# Mutating a minibinder against a Terrabacteria oxidoreductase

Target, an oxidoreductase from the Terrabacteria group (possibly one domain of it): METHPAKAPGLVAVEALRSGDPVVDVNGGGQRYTVLEAKDLGEGCVVLELESKAHDELRVIEMTFPAGYQMEVSPRRLL

Starting binder, 85 residues: SMNADIRARPDPNDPDYAIVEIEFPDEGIPLNQRVPREDAEEVVAALRKQVEAQDPEDGELRLIIPVGPGVTVTVKLRPAKKKKG

The binder's fifth strand pairs with a target strand, making backbone hydrogen bonds from T74 to target T64 and from K76 to target E62. Binder V71, V73, V75 and L77 lie against target P66, F65, M63 and I61, respectively. From a nearby binder loop, E27 forms a salt bridge with target R59, I29 rests on target R59 and I61, and the P30 backbone hydrogen-bonds to target Q31.

All structures and binding effects here are computed, and none is measured. Each step mutates the parent, meaning the best binder so far, and is compared with it.

## Step 1: L31W and A80G

Binder L31, on the third strand, grazes target Q31 and Y33, while loop residue A80 grazes target R59. The L31W/A80G form is predicted to grip the target less tightly, so the parent stays. No reliable pose emerges. Tryptophan may be too bulky, or glycine may loosen the loop.

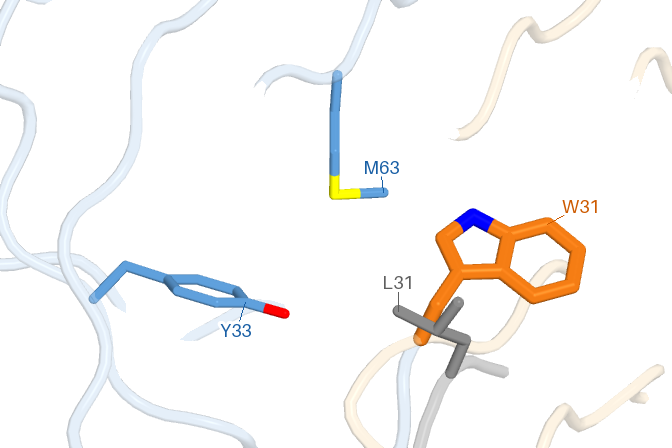
L31W overlaid on the parent's pose near target Y33 and M63, with the old side chain gray, the new one orange and target residues blue. Each close-up shows one of several predicted models, with close polar atoms joined by dashes; a bond that most other predictions lack is treated as absent in the text.

## Step 2: D26N, E27M and K76G

Binder D26 has no lasting target contact, whereas E27 and K76 form salt bridges with target R59 and E62. Carrying these mutations, the binder makes a weaker predicted interaction, and they are dropped. Its placement is uncertain. Neither bridge can form, and glycine may destabilize the pairing strand.

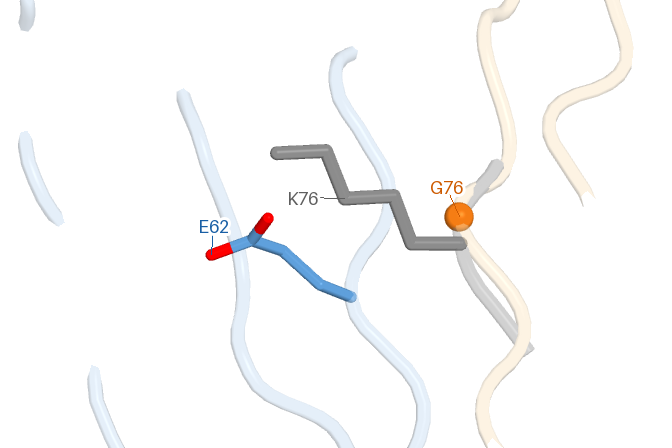
K76G beside target E62.

## Step 3: K76R and L77E

On the pairing strand, binder K76 engages target E62 and L77 covers target I61. The calculations indicate that these mutations disfavor complex formation, so the parent stands. The pose is unresolved. Arginine preserves the positive charge, which makes glutamate against a hydrophobic isoleucine the likelier problem.

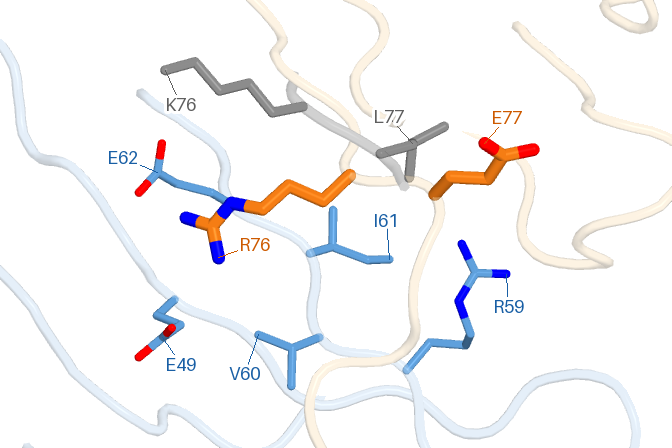
K76R and L77E overlaid on the parent's pose, with target R59, I61 and E62.

## Step 4: K76N and A80D

Binder K76 meets target E62 through both backbone and side chain, and A80 just reaches target R59. The predicted effect on binding is about neutral, and the parent is retained. N76 keeps the backbone pairing and replaces the salt bridge with a hydrogen bond, while D80 stays peripheral. Binder Q33 gains a backbone bond with target G28. The bridge to E62 therefore looks replaceable.

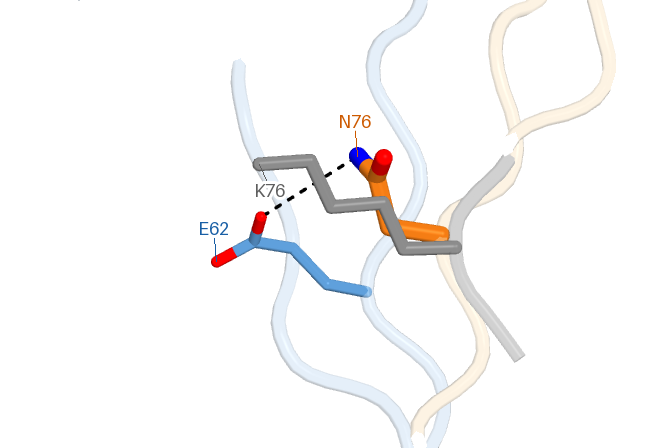
K76N beside target E62.

## Step 5: T72D and L77Y

Binder T72 brushes target T64 and P66, and L77 rests on target I61. This form is expected to grip about as tightly as the parent and is not adopted. D72 brushes only T64, Y77 still covers I61, and binder N32 gains a hydrogen bond to the target G28 backbone. An aromatic ring can apparently supply the nonpolar surface that leucine does.

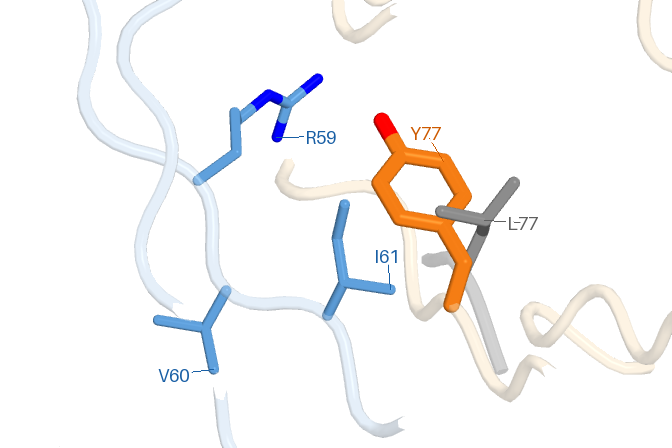
L77Y with target R59, V60 and I61.

## Step 6: I29L and V71A

Binder I29 lies against target R59 and I61, and V71 against target P66. With both mutations, the predicted interaction is far stronger, and this design becomes the parent.

L29 keeps the old contacts and also reaches target A54, while A71 only skims P66. Binder Q33 gains a hydrogen bond to target D25. Leucine branches farther from the backbone than isoleucine and may fit this patch better, while alanine may ease crowding. Their contributions cannot be separated.

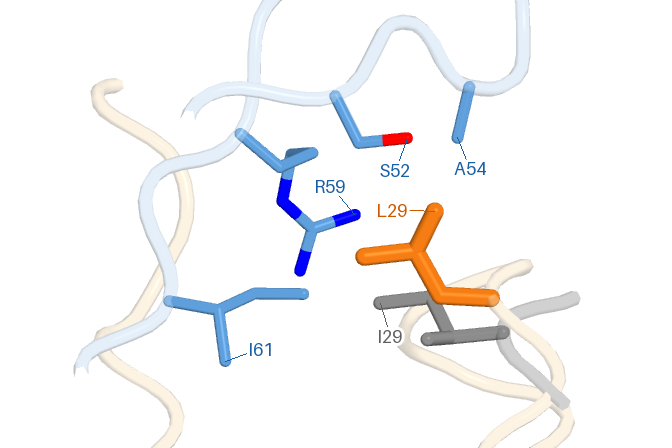
I29L among target S52, A54, R59 and I61.

## Step 7: L29F, L77M and R78K

Binder L29 spans target A54, R59 and I61. L77 also meets I61, and R78 grazes target R59 and V60. The calculations find these mutations roughly neutral toward complex formation, so the parent stays. F29 retains only I61, M77 holds that residue too, and K78 loses steady contact. The bond from binder Q33 to target D25 disappears. Continued hydrophobic cover of I61 may explain the tolerance.

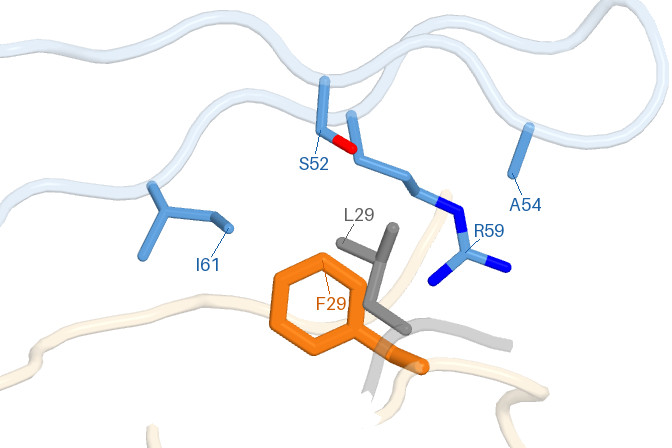
L29F among target S52, A54, R59 and I61.

## Step 8: V73Y and A80M

Binder V73 sits against target F65, and in this parent A80 rests on target R59. The predicted effect is a large reduction in binding, and both mutations are discarded. No dependable pose is found. Tyrosine may not fit the space valine occupies between the paired strands' side chains, though methionine could contribute.

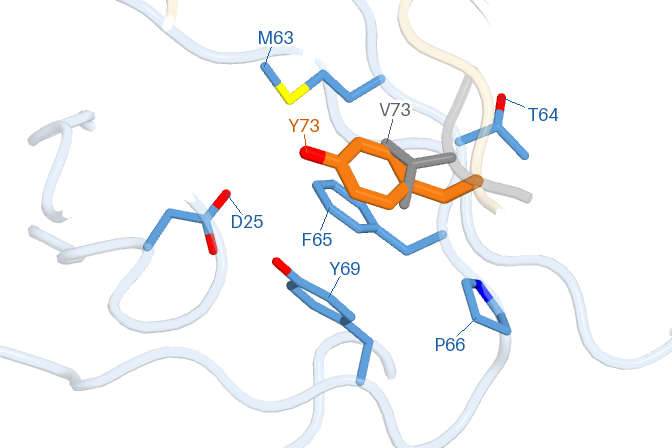
V73Y near target M63, F65, P66 and Y69.

## Step 9: E27K and K76L

Binder E27 now holds target R59 through packing, a salt bridge and a backbone hydrogen bond, while K76 bridges to target E62. The mutant is predicted to grip less tightly and is set aside. Both backbone bonds survive and L76 lies against E62, but the salt bridges go, as does the bond from binder Q33 to target D25. Placing lysine beside arginine probably turns attraction into repulsion.

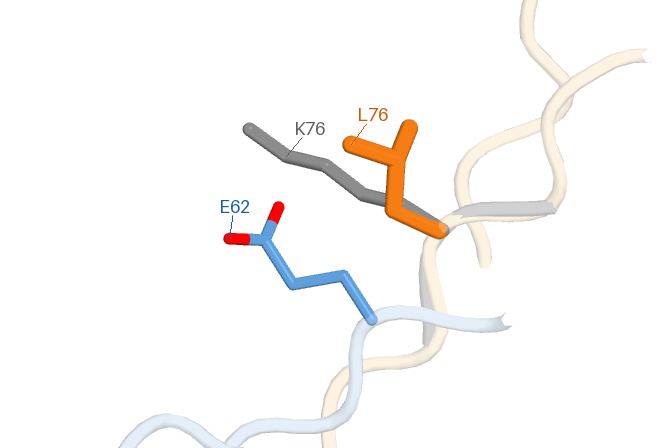
K76L beside target E62.

## Step 10: T74F, V75E and A80N

Binder T74 pairs with the backbone of target T64, V75 contacts target M63, and A80 contacts target R59. Carrying these mutations, the binder has a far weaker computed interaction, and the parent remains. The complex has no trustworthy pose. Burying glutamate against methionine is a plausible cost, although the other changes may add to it.

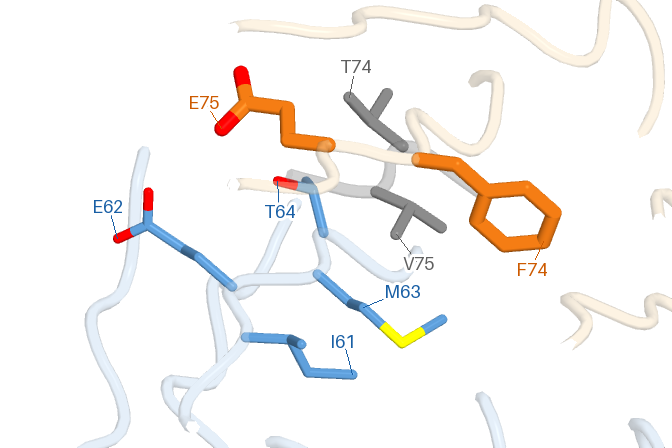
V75E and T74F along target I61, E62, M63 and T64.

## Step 11: E27L and V75D

Binder E27 pairs its charge with target R59, and V75 lies on target M63. The calculations indicate that the mutations strongly disfavor complex formation, so neither is kept. The binder's position is unclear. The pair seems mismatched at both sites, removing the charge facing an arginine and adding one to a nonpolar contact.

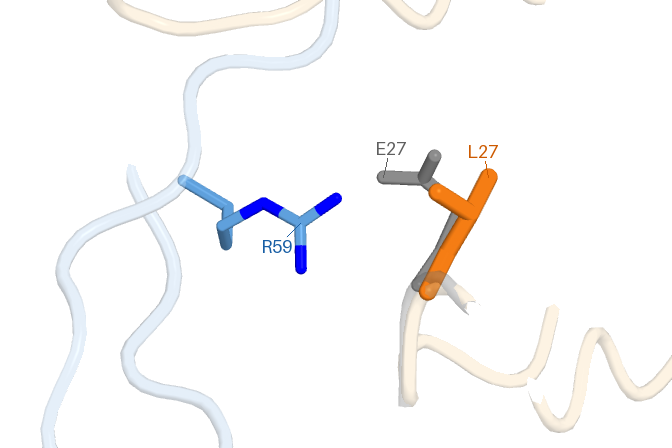
E27L overlaid on the parent's pose beside target R59.

## Step 12: E27N and A71G

Binder E27 is salt-bridged to target R59, and A71 skims target P66. The modelled effect is a reduction in binding, leaving the parent in place. N27 hydrogen-bonds to R59, and G71 loses steady contact. Binder V73 gains target Y69, while binder Q33 releases target D25. A neutral hydrogen bond may be a poor substitute for the charge pair, and glycine may loosen the strand.

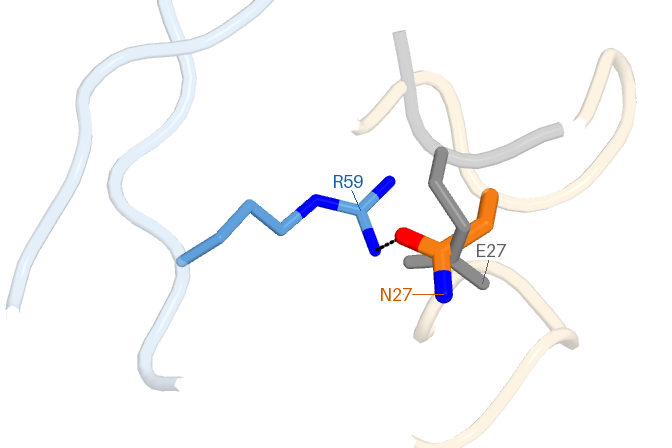
E27N beside target R59.

## Step 13: L29Y and L31K

Binder L29 covers target A54, R59 and I61, while L31 lightly touches target Q31, Y33 and I61. This form is predicted to hold the target less tightly and is not carried forward.

Y29 adds target S52, and K31 bridges to target D25 and lies on target M63. Binder V73 reaches target Y69, while binder Q33 trades its bonds to target D25 and Y69 for the target N27 backbone. These contacts do not readily explain the loss, though partly burying polar groups could be costly.

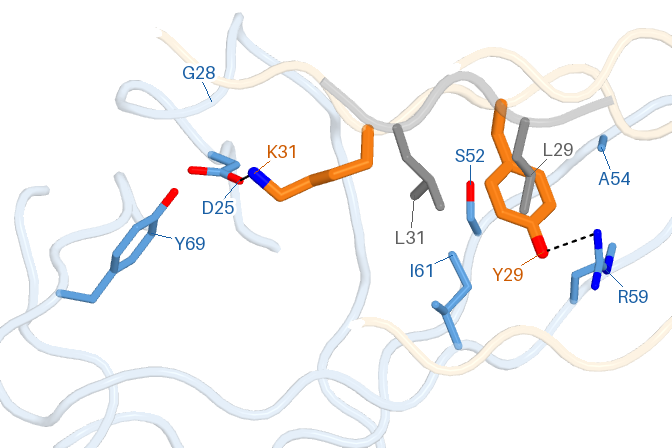
L29Y and L31K with target D25, S52, A54, R59 and I61.

## Step 14: A71V, V73A and R78A

Binder A71 is at the edge of target P66, V73 contacts target F65, and R78 brushes target R59 and V60. With these mutations, the expected interaction is far weaker, so the parent stays. No pose is well defined. Alanine at 73 may leave a gap against F65, and restoring V71 may undo part of step 6.

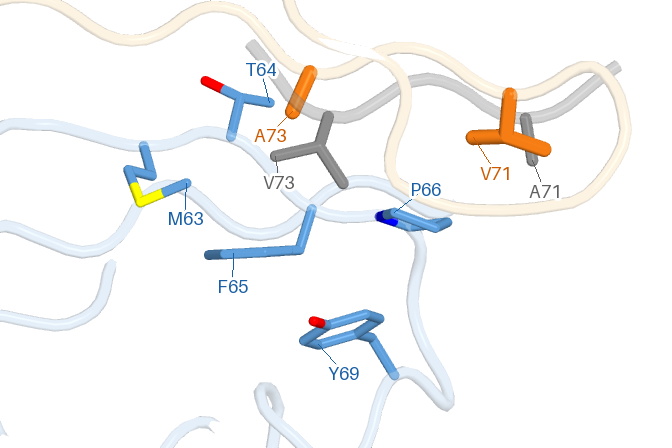
V73A and A71V near target F65, P66 and Y69.

## Step 15: V75F and A80E

Binder V75 rests on target M63, and A80 on target R59. The calculations show complex formation to be strongly disfavored, and the mutations are dropped. F75 contacts both target I61 and M63, E80 only grazes R59, and binder Q33 loses target D25. The ring may crowd the paired strands, suggesting that size matters here as well as hydrophobicity.

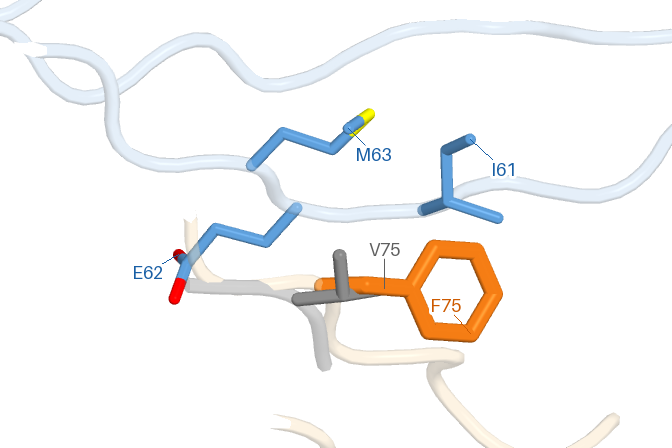
V75F against target I61, E62 and M63.

## Step 16: L31D and L77R

Binder L31 grazes target Q31, Y33 and I61, and L77 sits directly on I61. The predicted effect is a large drop in binding, and the parent is unchanged. A convincing pose is lacking. Both mutations bring charge near I61, where it would probably shed water without adequate compensation.

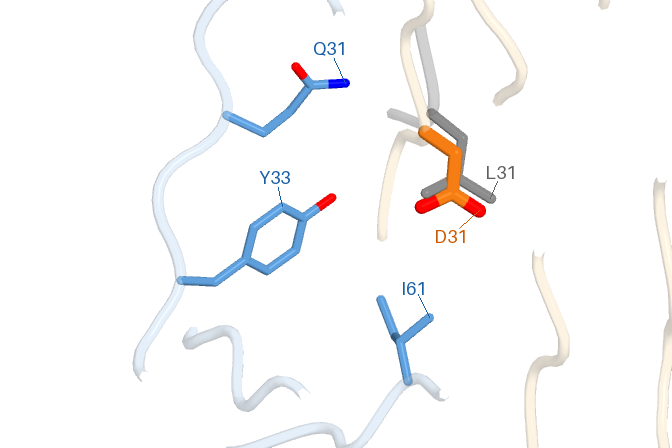
L31D near target Q31, Y33 and I61.

## Step 17: G28V, K76Y and A80L

Binder G28 skims target A54 and H55, K76 engages target E62, and A80 contacts target R59. This form is predicted to grip far less tightly and is discarded. Its pose remains undetermined, so the cause is unclear. Valine may strain the loop, or the larger residues at 76 and 80 may fit poorly.

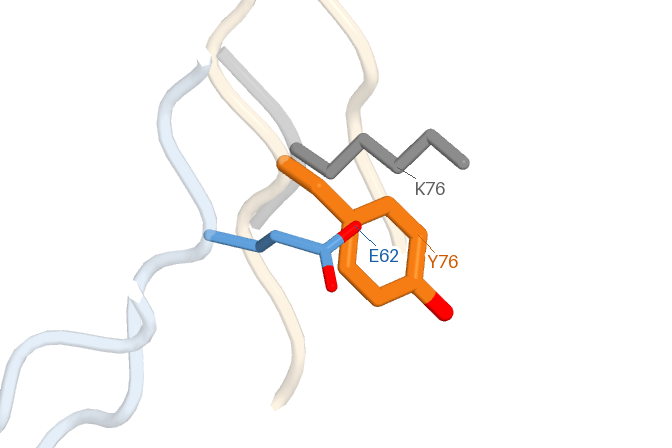
K76Y beside target E62.

## Step 18: G28P, V67I and T74I

Binder G28 lies at the fringe of target A54 and H55. V67, on the fourth strand, has no lasting target contact, and T74 bonds to the backbone of target T64. Carrying these mutations, the binder forms a far stronger predicted interaction and becomes the parent.

P28 rests on target A54, H55 and R59, and I67 reaches target P66 and Y69. I74 keeps the backbone bond and adds side-chain contact with T64. Binder V73 gains target Y69, and binder V75 gains target I61. Binder Q33 shifts from target D25 to the target N27 backbone, and binder E27 loses its backbone bond to R59.

Proline may stiffen the loop in a useful shape, while the strand-favoring isoleucines extend the nonpolar surface. No one mutation can be given the credit.

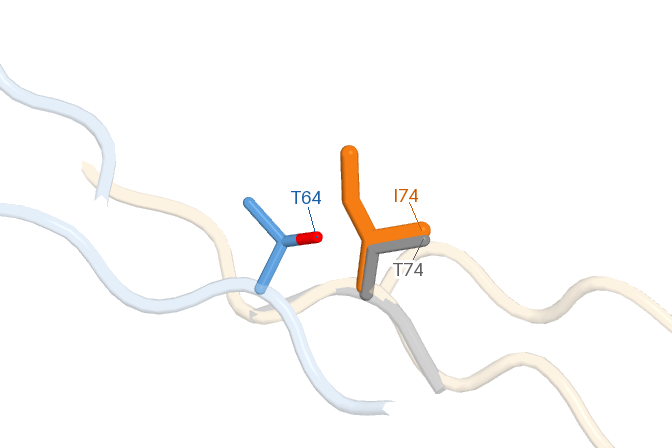
T74I against target T64.

## Step 19: L31Y, I74L and K76L

Binder L31 now rests on target I61, while I74 and K76 pair with and lie against target T64 and E62. The calculations indicate that these mutations strongly disfavor complex formation, so the parent is kept.

L74 and L76 preserve those contacts, but Y31 moves to target M63. Binder L29 exchanges target I61 for A54, binder E27 stops packing against target R59, and binder V73 loses target Y69. Binder Q33 gains a backbone bond with target G28. Uncovering part of I61 may be the main cost.

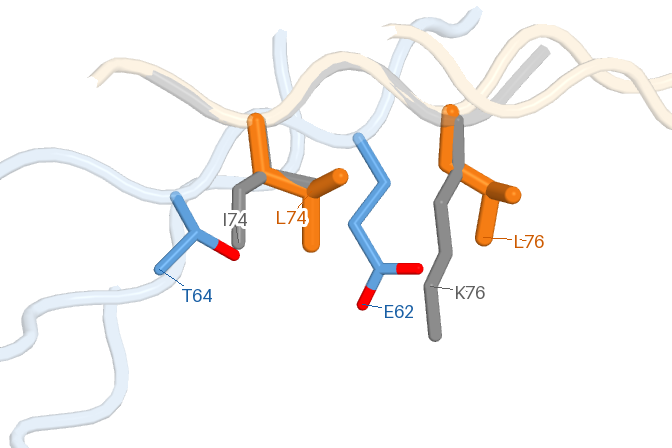
I74L and K76L beside target E62 and T64.

## The resulting design

The best design comes from step 18 and carries G28P, I29L, V67I, V71A and T74I. Its modelled interface is confident, and its predicted binding is far better than the starting binder's.

Final sequence: SMNADIRARPDPNDPDYAIVEIEFPDEPLPLNQRVPREDAEEVVAALRKQVEAQDPEDGELRLIIPIGPGATVIVKLRPAKKKKG

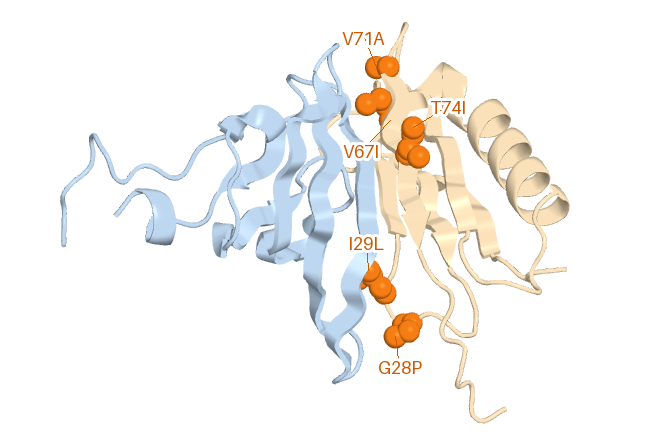
The final complex, with the target pale blue, the binder pale orange and side chains that differ from the start as orange spheres.

## What this target wants

The predictions favor a binder strand whose backbone pairs with target E62 and T64, lined with well-fitted nonpolar side chains. Valines at binder 73 and 75 suit target F65, Y69, M63 and I61. Position 77 accepts leucine, methionine or tyrosine against I61. Isoleucines at 67 and 74, with a small alanine at 71, belong to the favored combination. Position 76 keeps lysine, though asparagine is tolerated.

In the binder loop, the predictions favor glutamate at 27 facing target R59, then proline at 28 and leucine at 29 over the patch formed by target A54, H55, R59 and I61. Binder L31 adds cover for I61, and binder Q33 and R34 hydrogen-bond to target N27.

The calculations argue against charge at binder 31, 75 or 77, aromatic bulk at 31, 73 or 75, shrinking V73, and replacing E27. Because every step combines mutations, these preferences are inferences, firmest where several variants agree.